Researcher: The target is a DUF892 family protein from Thermoprotei.

Target sequence: MTKETPEPYAIYRLMEELEEIMGHHDSMLKALRAACIKVKKGSGSTGLVERRIQKARSIRGKMLMNLKAMERFAEHLDNELALEVSAMMIYIEMSATKDEKRYLTIAKKILGERGLQIDIEQDLDELEEIAEFARKISEKLAGRN

Starting binder sequence: SKSSGKKILKQMRKFAKGIENASKEEMEDLLEEFEELLKEVAGPDISSEAVVKALKRMFRRFIRRFNNNDDDDE

Modelled complex:
Amino acid sequence: MTKETPEPYAIYRLMEELEEIMGHHDSMLKALRAACIKVKKGSGSTGLVERRIQKARSIRGKMLMNLKAMERFAEHLDNELALEVSAMMIYIEMSATKDEKRYLTIAKKILGERGLQIDIEQDLDELEEIAEFARKISEKLAGRN
Amino acid sequence: SKSSGKKILKQMRKFAKGIENASKEEMEDLLEEFEELLKEVAGPDISSEAVVKALKRMFRRFIRRFNNNDDDDE
Repeated sequence: MTKETPEPYAIYRLMEELEEIMGHHDSMLKALRAACIKVKKGSGSTGLVERRIQKARSIRGKMLMNLKAMERFAEHLDNELALEVSAMMIYIEMSATKDEKRYLTIAKKILGERGLQIDIEQDLDELEEIAEFARKISEKLAGRN
Repeated sequence: SKSSGKKILKQMRKFAKGIENASKEEMEDLLEEFEELLKEVAGPDISSEAVVKALKRMFRRFIRRFNNNDDDDE
């Protein structure tokens, strides 16, 4: 009995799904930053900032789920797909998660100046977990061949 | 083989670090520089077309990130 081999189009579906998640993540970070700027200028809503933080949490959860599924394909990818996936992993590790950490920290500061204390330590821990997972995948892909 | 994969990873990580602080004006030059460097280290086992395709998919993400940030300043 051979080990179950992933269906050939499953990896492409995961890659397209991840691209969509990354796009929603980029748009959410833009929206979070814009909401924070408006609050700082006196024309925004702290409630909107809080809603953007909750949206970030939802998107981040989907990102982690996708990475866990993607890791199962790592040892089965041809070299060209491995390159594409590695590029995605590096973007997540070194750009997407880093940007979210920065914007969450800014949001916490702005809300705190308005008397609203939020706890983002779990968010920061989860972002580090995602970054480490993405790094593990890219390193596994690099060591294949 | 393993050395080639690790060289590729090293270059991709170096690029990601370099664009972290890049201005919009610097980004175009960095993308061109990175494409040439990655093609050089990819070697004969990975076609130039595969390198360009992978970069195009991920570089579109980087470019979109900067464009989204520019829309925030109103």

Modeller: All structures and changes in binding discussed here are computed predictions, unconfirmed by measurement.

Researcher: What does I46->V do, in the binder loop before helix 3?

Modeller: The modelled interaction stays about the same. Isoleucine rests against target N79 and E80, while valine, one carbon smaller, only grazes N79. That packing seems to contribute little, and the starting binder remains the best design so far.

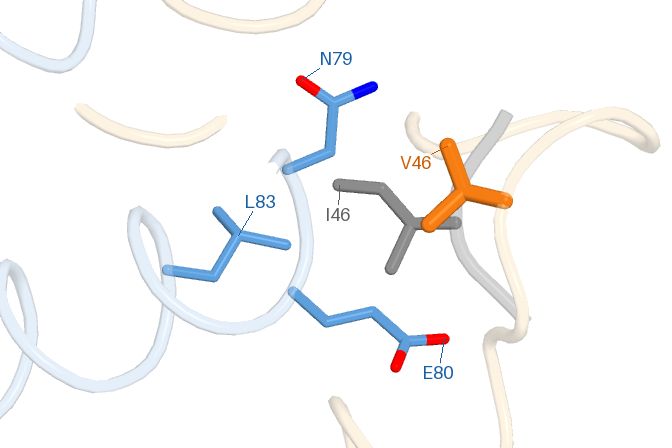
I46->V beside target N79, E80 and L83, with the old side chain gray, the new one orange and target residues blue. Throughout, dashed lines are the polar contacts of just the one model drawn; only those that persist from model to model count as bonds in the text.

Researcher: And A50->V, in binder helix 3?

Modeller: By the model, this variant is about as likely to bind. Alanine touches target E80, and valine also reaches E84. Binder K53 gains a salt bridge to target E84, but binder E20 loses one to target K98, so the changes may cancel. Alanine stays.

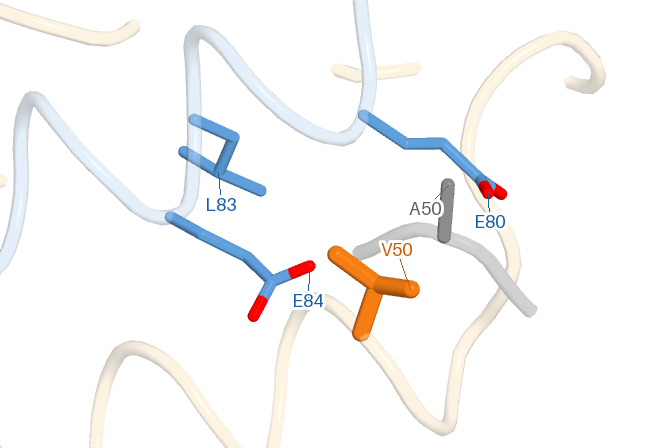
A50->V with target E80, L83 and E84.

Researcher: What about R13->Q, in helix 1?

Modeller: The variant is far less likely to bind, by the model. Arginine lies along target I90 and M94 and forms a salt bridge with E93. With glutamine, the binder cannot be placed reliably. A shorter, neutral side chain probably cannot supply that mix of packing and charge, so arginine is kept.

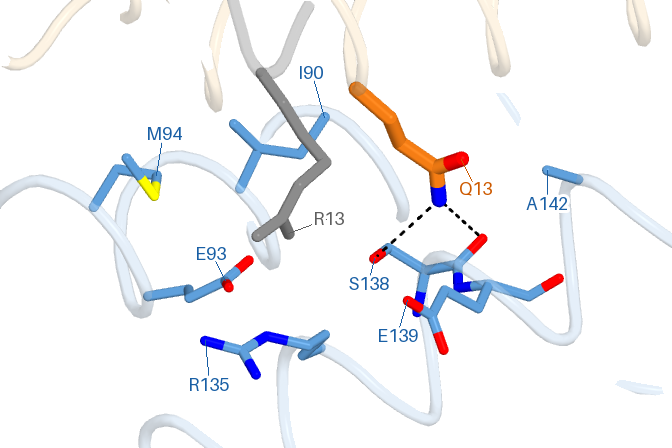
R13->Q with target residues including I90, E93, M94 and R135.

Researcher: How does M12->G fare, one position earlier?

Modeller: The modelled interaction gets much weaker, and methionine stays. It nestles among target L83, S86, A87 and I90, whereas the glycine variant has no dependable bound arrangement. Glycine removes the hydrophobic side chain and tends to loosen helices, and either effect could matter.

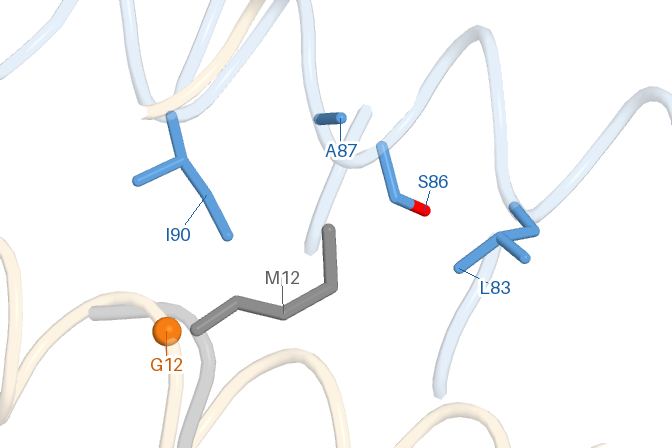
M12->G with target L83, S86, A87 and I90.

Researcher: What happens with R57->H, in helix 3?

Modeller: The modelled interaction gets stronger. Arginine forms salt bridges with target E19 and E84 and touches M88. Histidine gives up those bridges but fits against target E19, M22, E84, A87 and M88, with a hydrogen bond to E84. Binder K53 also settles against target E84, and binder R64 against target L29. A compact ring with polar nitrogens seems to suit this partly greasy, partly acidic patch. This variant becomes the best design so far.

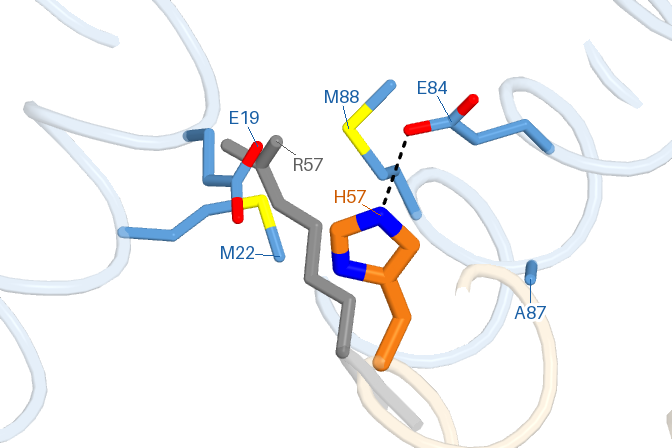
R57->H with target E19, M22, E84, A87 and M88, the old binder overlaid on the new pose.

Researcher: And N69->L, near the end of that helix?

Modeller: There is no appreciable change in the modelled interaction. In the binder carrying H57, neither asparagine nor leucine holds a lasting contact with the target, which probably explains the indifference. The substitution is not adopted here.

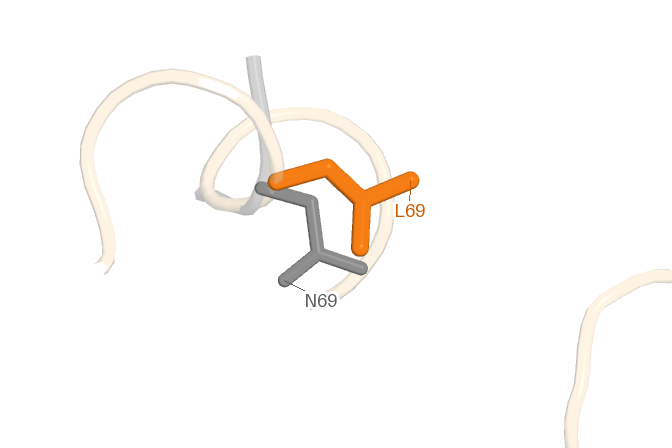
N69->L, with no target residue near enough to draw.

Researcher: Suppose R61->I and N69->L are made together in helix 3.

Modeller: That variant is more likely to bind, by the model. Binder R61 touches target S95 and pairs with D99, but sits near the target's positive R102. Isoleucine removes that charge conflict and lies against target I90, Y91 and S95, while binder L69 still has no steady partner.

Nearby, binder R64 gains contacts with target S95 and D99 while leaving L29, and binder N68 hydrogen-bonds to target D99. Binder K17 loses target M94, and binder R60 loses its bridge to target D26. Since N69->L alone changes little, the hydrophobic isoleucine is the likelier source of the gain. Both substitutions are carried forward.

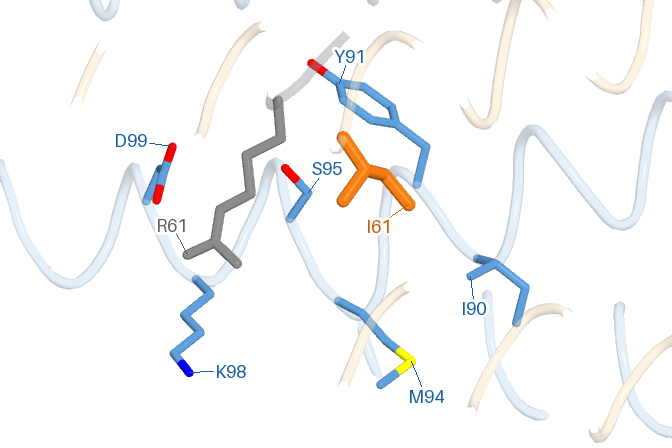
R61->I with target residues including I90, Y91, S95 and D99.

Researcher: What of R13->V in helix 1 with D71->Q at the end of helix 3?

Modeller: By the model, binding becomes far less likely, and neither is kept. Binder R13 has a salt bridge to target E93, and binder D71 has one to target R33. Both charges disappear, and the variant has no trustworthy placement. The loss of R13 is a plausible cause given R13->Q, though this pair cannot separate the effects.

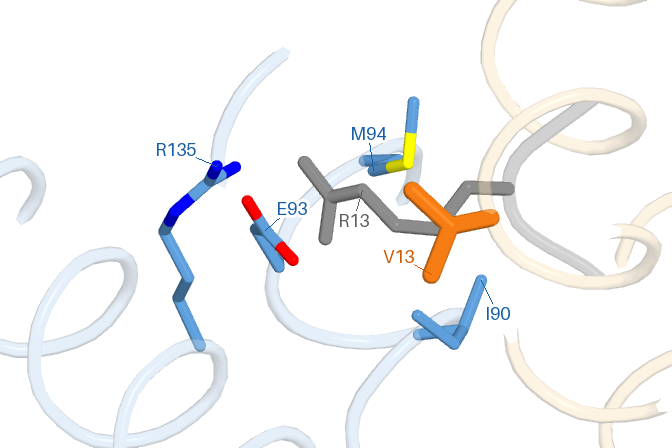
R13->V with target I90, E93, M94 and R135, the variant overlaid on the earlier design's pose.

Researcher: How about M58->L with I61->W, both in helix 3?

Modeller: Together they make the modelled interaction much weaker. Leucine touches target A87 and I90 as methionine does, but tryptophan keeps only target Y91, losing I90 and S95. Binder M12 also loses target S86, and binder I46 leaves target N79 and E80. The bulky ring may disturb how the binder sits, but leucine could also be responsible. Both are dropped.

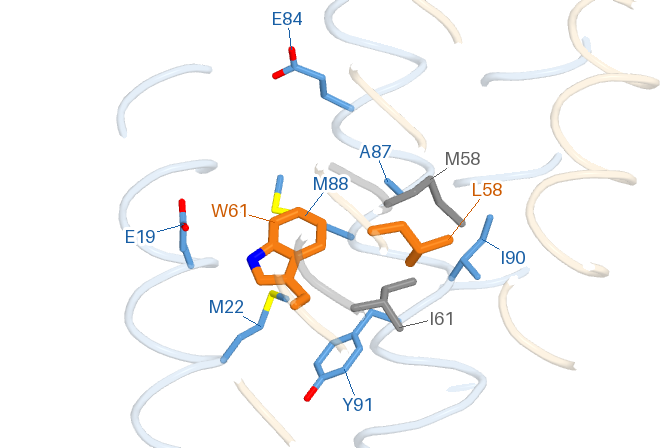
I61->W and M58->L with target residues including A87, I90 and Y91, the old binder overlaid on the new pose.

Researcher: And R60->Y with D71->G, in the same helix?

Modeller: The modelled interaction weakens sharply, so the best design so far stands. Binder R60 spans target M22 and Y91, while tyrosine touches only Y91. Glycine loses the salt bridge that binder D71 makes with target R33. Among other shifts, binder R64 loses its hydrogen bond to target S95. Either substitution could account for the decline.

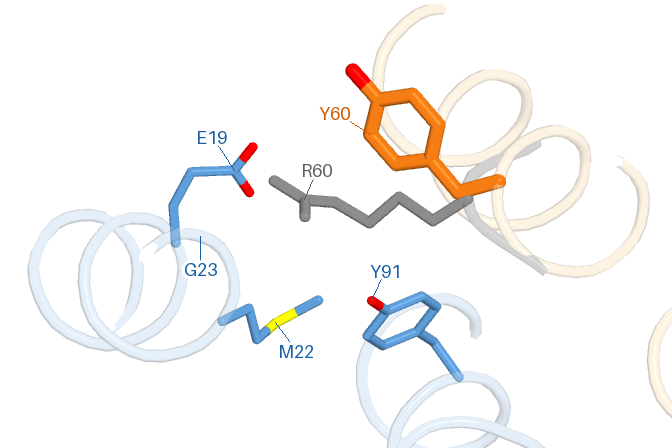
R60->Y with target E19, M22, G23 and Y91.

Researcher: What comes of L38->V in helix 2 plus I61->E in helix 3?

Modeller: This variant is much less likely to bind, by the model, and is set aside. Binder L38 only brushes target L83, while binder I61 sits against target I90, Y91 and S95. No reliable complex emerges after the change. A charge on that largely hydrophobic patch may be costly, and valine might also disturb the binder's own fold.

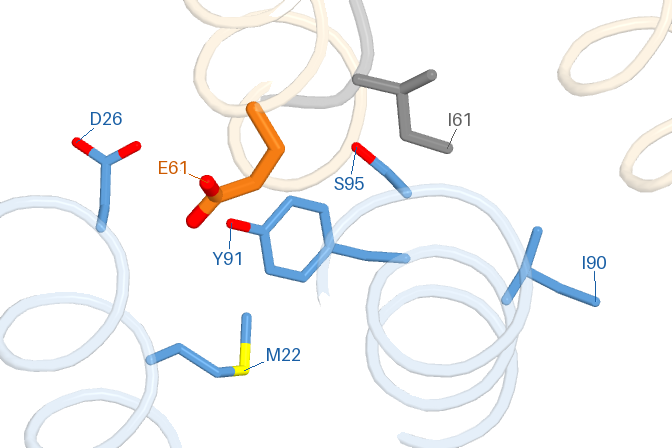
I61->E with target residues including I90, Y91 and S95, the variant overlaid on the earlier design's pose.

Researcher: What does R60->V do by itself?

Modeller: It leaves the modelled interaction far weaker, so arginine stays. The variant cannot be positioned with confidence. Valine is probably too short to lie across target M22 and Y91 as arginine does, and its branching near the backbone is less favorable in a helix.

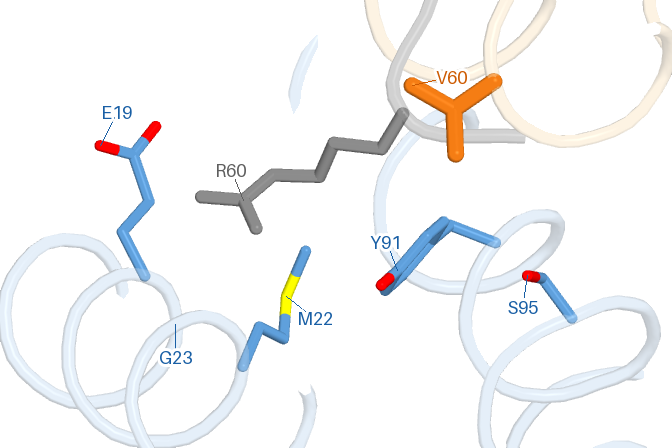
R60->V with target E19, M22, G23, Y91 and S95.

Researcher: Back near the start of helix 3, what about A50->Q?

Modeller: Binding is much less likely, by the model. Glutamine touches target E80 just as alanine does, but helix 1 contacts change: binder L9, M12 and R13 lose target E139, S86 and M94 respectively, while binder K17 picks up M94. Since valine is tolerated here, the longer polar side chain may be shifting the binder. Alanine is retained.

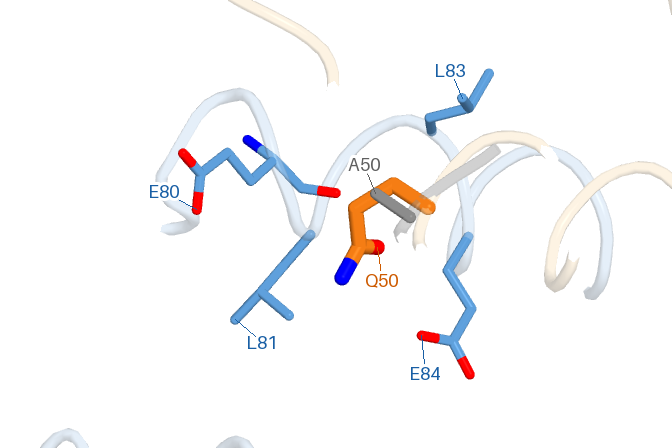
A50->Q with target E80, L81, L83 and E84.

Researcher: What happens when R13->F in helix 1 is paired with I61->R in helix 3?

Modeller: The modelled interaction gets far weaker, and both are discarded. The binder finds no convincing position on the target. Phenylalanine cannot form a salt bridge with target E93, and arginine puts a charge back where isoleucine meets target I90, Y91 and S95. Earlier variants suggest that both changes could hurt.

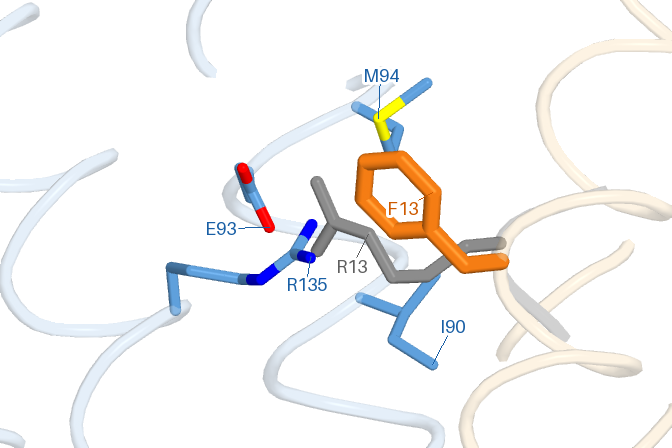
R13->F with target I90, E93, M94 and R135.

Researcher: And V51->A, early in helix 3?

Modeller: The modelled interaction becomes much weaker, and valine is kept. Both side chains only skim target L83, so the local contacts do not explain it. Binder H57 loses its hold on target E84, and binder K17 replaces R13 against target M94, suggesting an indirect effect through the binder's own packing.

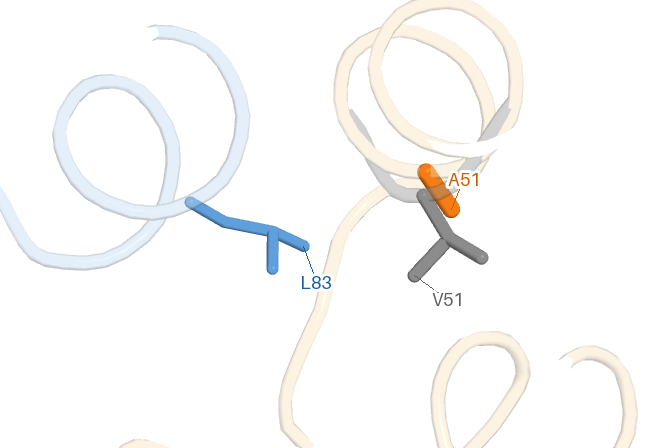
V51->A with target L83.

Researcher: How do R13->Y in helix 1 and R64->N in helix 3 fare together?

Modeller: By the model, the variant is far less likely to bind. Tyrosine still lies against target I90 and M94, but offers E93 a hydrogen bond in place of a salt bridge. Asparagine preserves binder R64's hydrogen bonds to target Y91 and S95, yet loses its packing and its bridges to target D26 and D99. Neutral partners seem to serve these acidic residues poorly, although each substitution's share is unknown. Neither is carried forward.

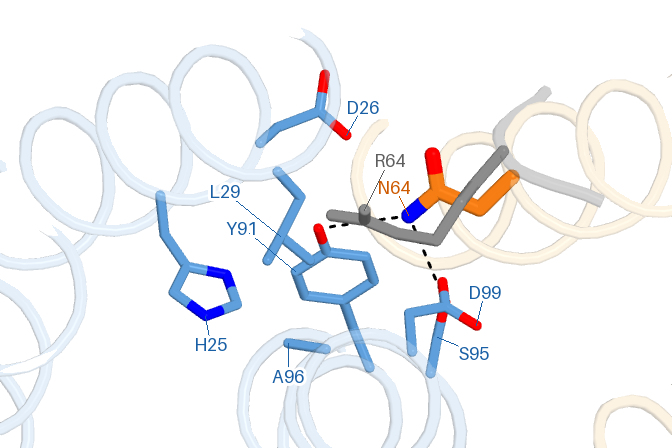
R64->N with target residues including D26, Y91, S95 and D99.

Researcher: What about N68->E, further along helix 3?

Modeller: This strengthens the modelled interaction. Asparagine hydrogen-bonds to target R33 and D99. Glutamate stays against R33, forms a salt bridge with target R102, and both touches and hydrogen-bonds to target Y103. Those gains apparently outweigh the nearby negative charge of D99. Binder R64 also regains target L29, while binder I61 loses target I90. The variant is now the best design so far.

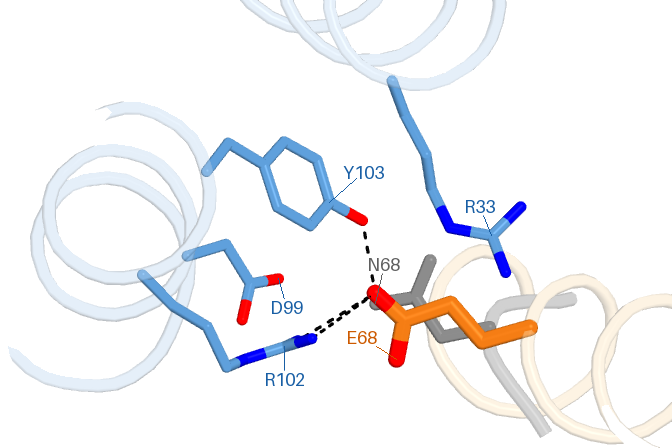
N68->E with target R33, D99, R102 and Y103.

Researcher: And M58->L on its own, in the middle of that helix?

Modeller: The variant is much less likely to bind, by the model, so methionine stays. Both side chains touch target A87 and I90, so the contacts offer no explanation. Branched leucine may fit less well than flexible methionine. The earlier decline with M58->L and I61->W therefore cannot be pinned on tryptophan.

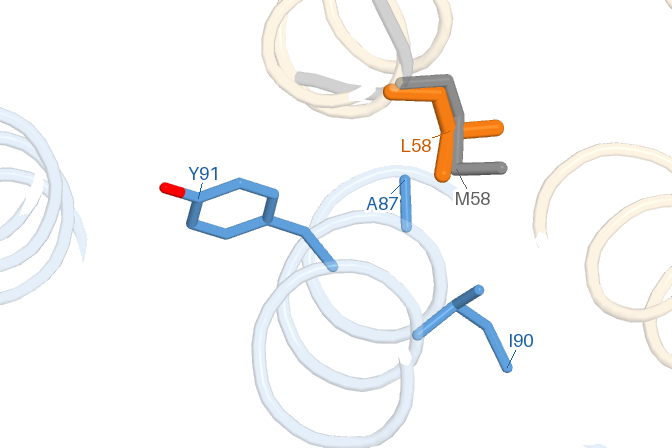
M58->L with target A87, I90 and Y91.

Researcher: Which design is best overall?

Modeller: The one carrying R57->H, R61->I, N68->E and N69->L. Its modelled interaction is far stronger than the starting binder's, and its interface is predicted with confidence.

Final binder sequence: SKSSGKKILKQMRKFAKGIENASKEEMEDLLEEFEELLKEVAGPDISSEAVVKALKHMFRIFIRRFNELDDDDE

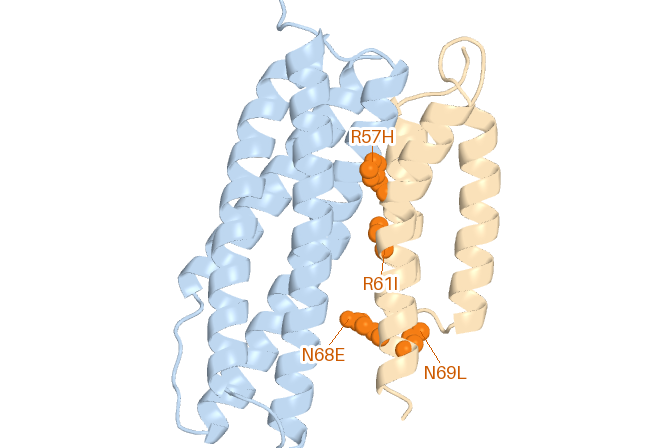
The whole final complex, with the target pale blue, the binder pale orange and the side chains that differ from the start as orange spheres.

Researcher: What does this target want from a binder?

Modeller: The predictions favor two helices covering a hydrophobic stretch, with matched charges around it. In binder helix 1, L9 and M12 provide nonpolar packing around target I90. Position 13 favors arginine, which combines packing with a salt bridge to target E93; every variant replacing it fares much worse.

In binder helix 3, the predictions favor a compact histidine at 57 beside target E84 and M88, methionine at 58 against target A87 and I90, and hydrophobic isoleucine at 61 against target Y91. Binder R60 lays its long side chain across target M22 and Y91. Further along, binder R64 pairs with target D26 and D99, binder E68 with target R102, and binder D71 and D72 with target R33, though of these four positions only 68 is varied alone.

They tolerate valine at binder positions 46 and 50 and leucine at 69. They disfavor glycine at 12, glutamine at 50, valine at 60 and probably a charge at 61. Even mild changes such as V51->A and M58->L are predicted to be costly, although their own contacts with the target look unchanged.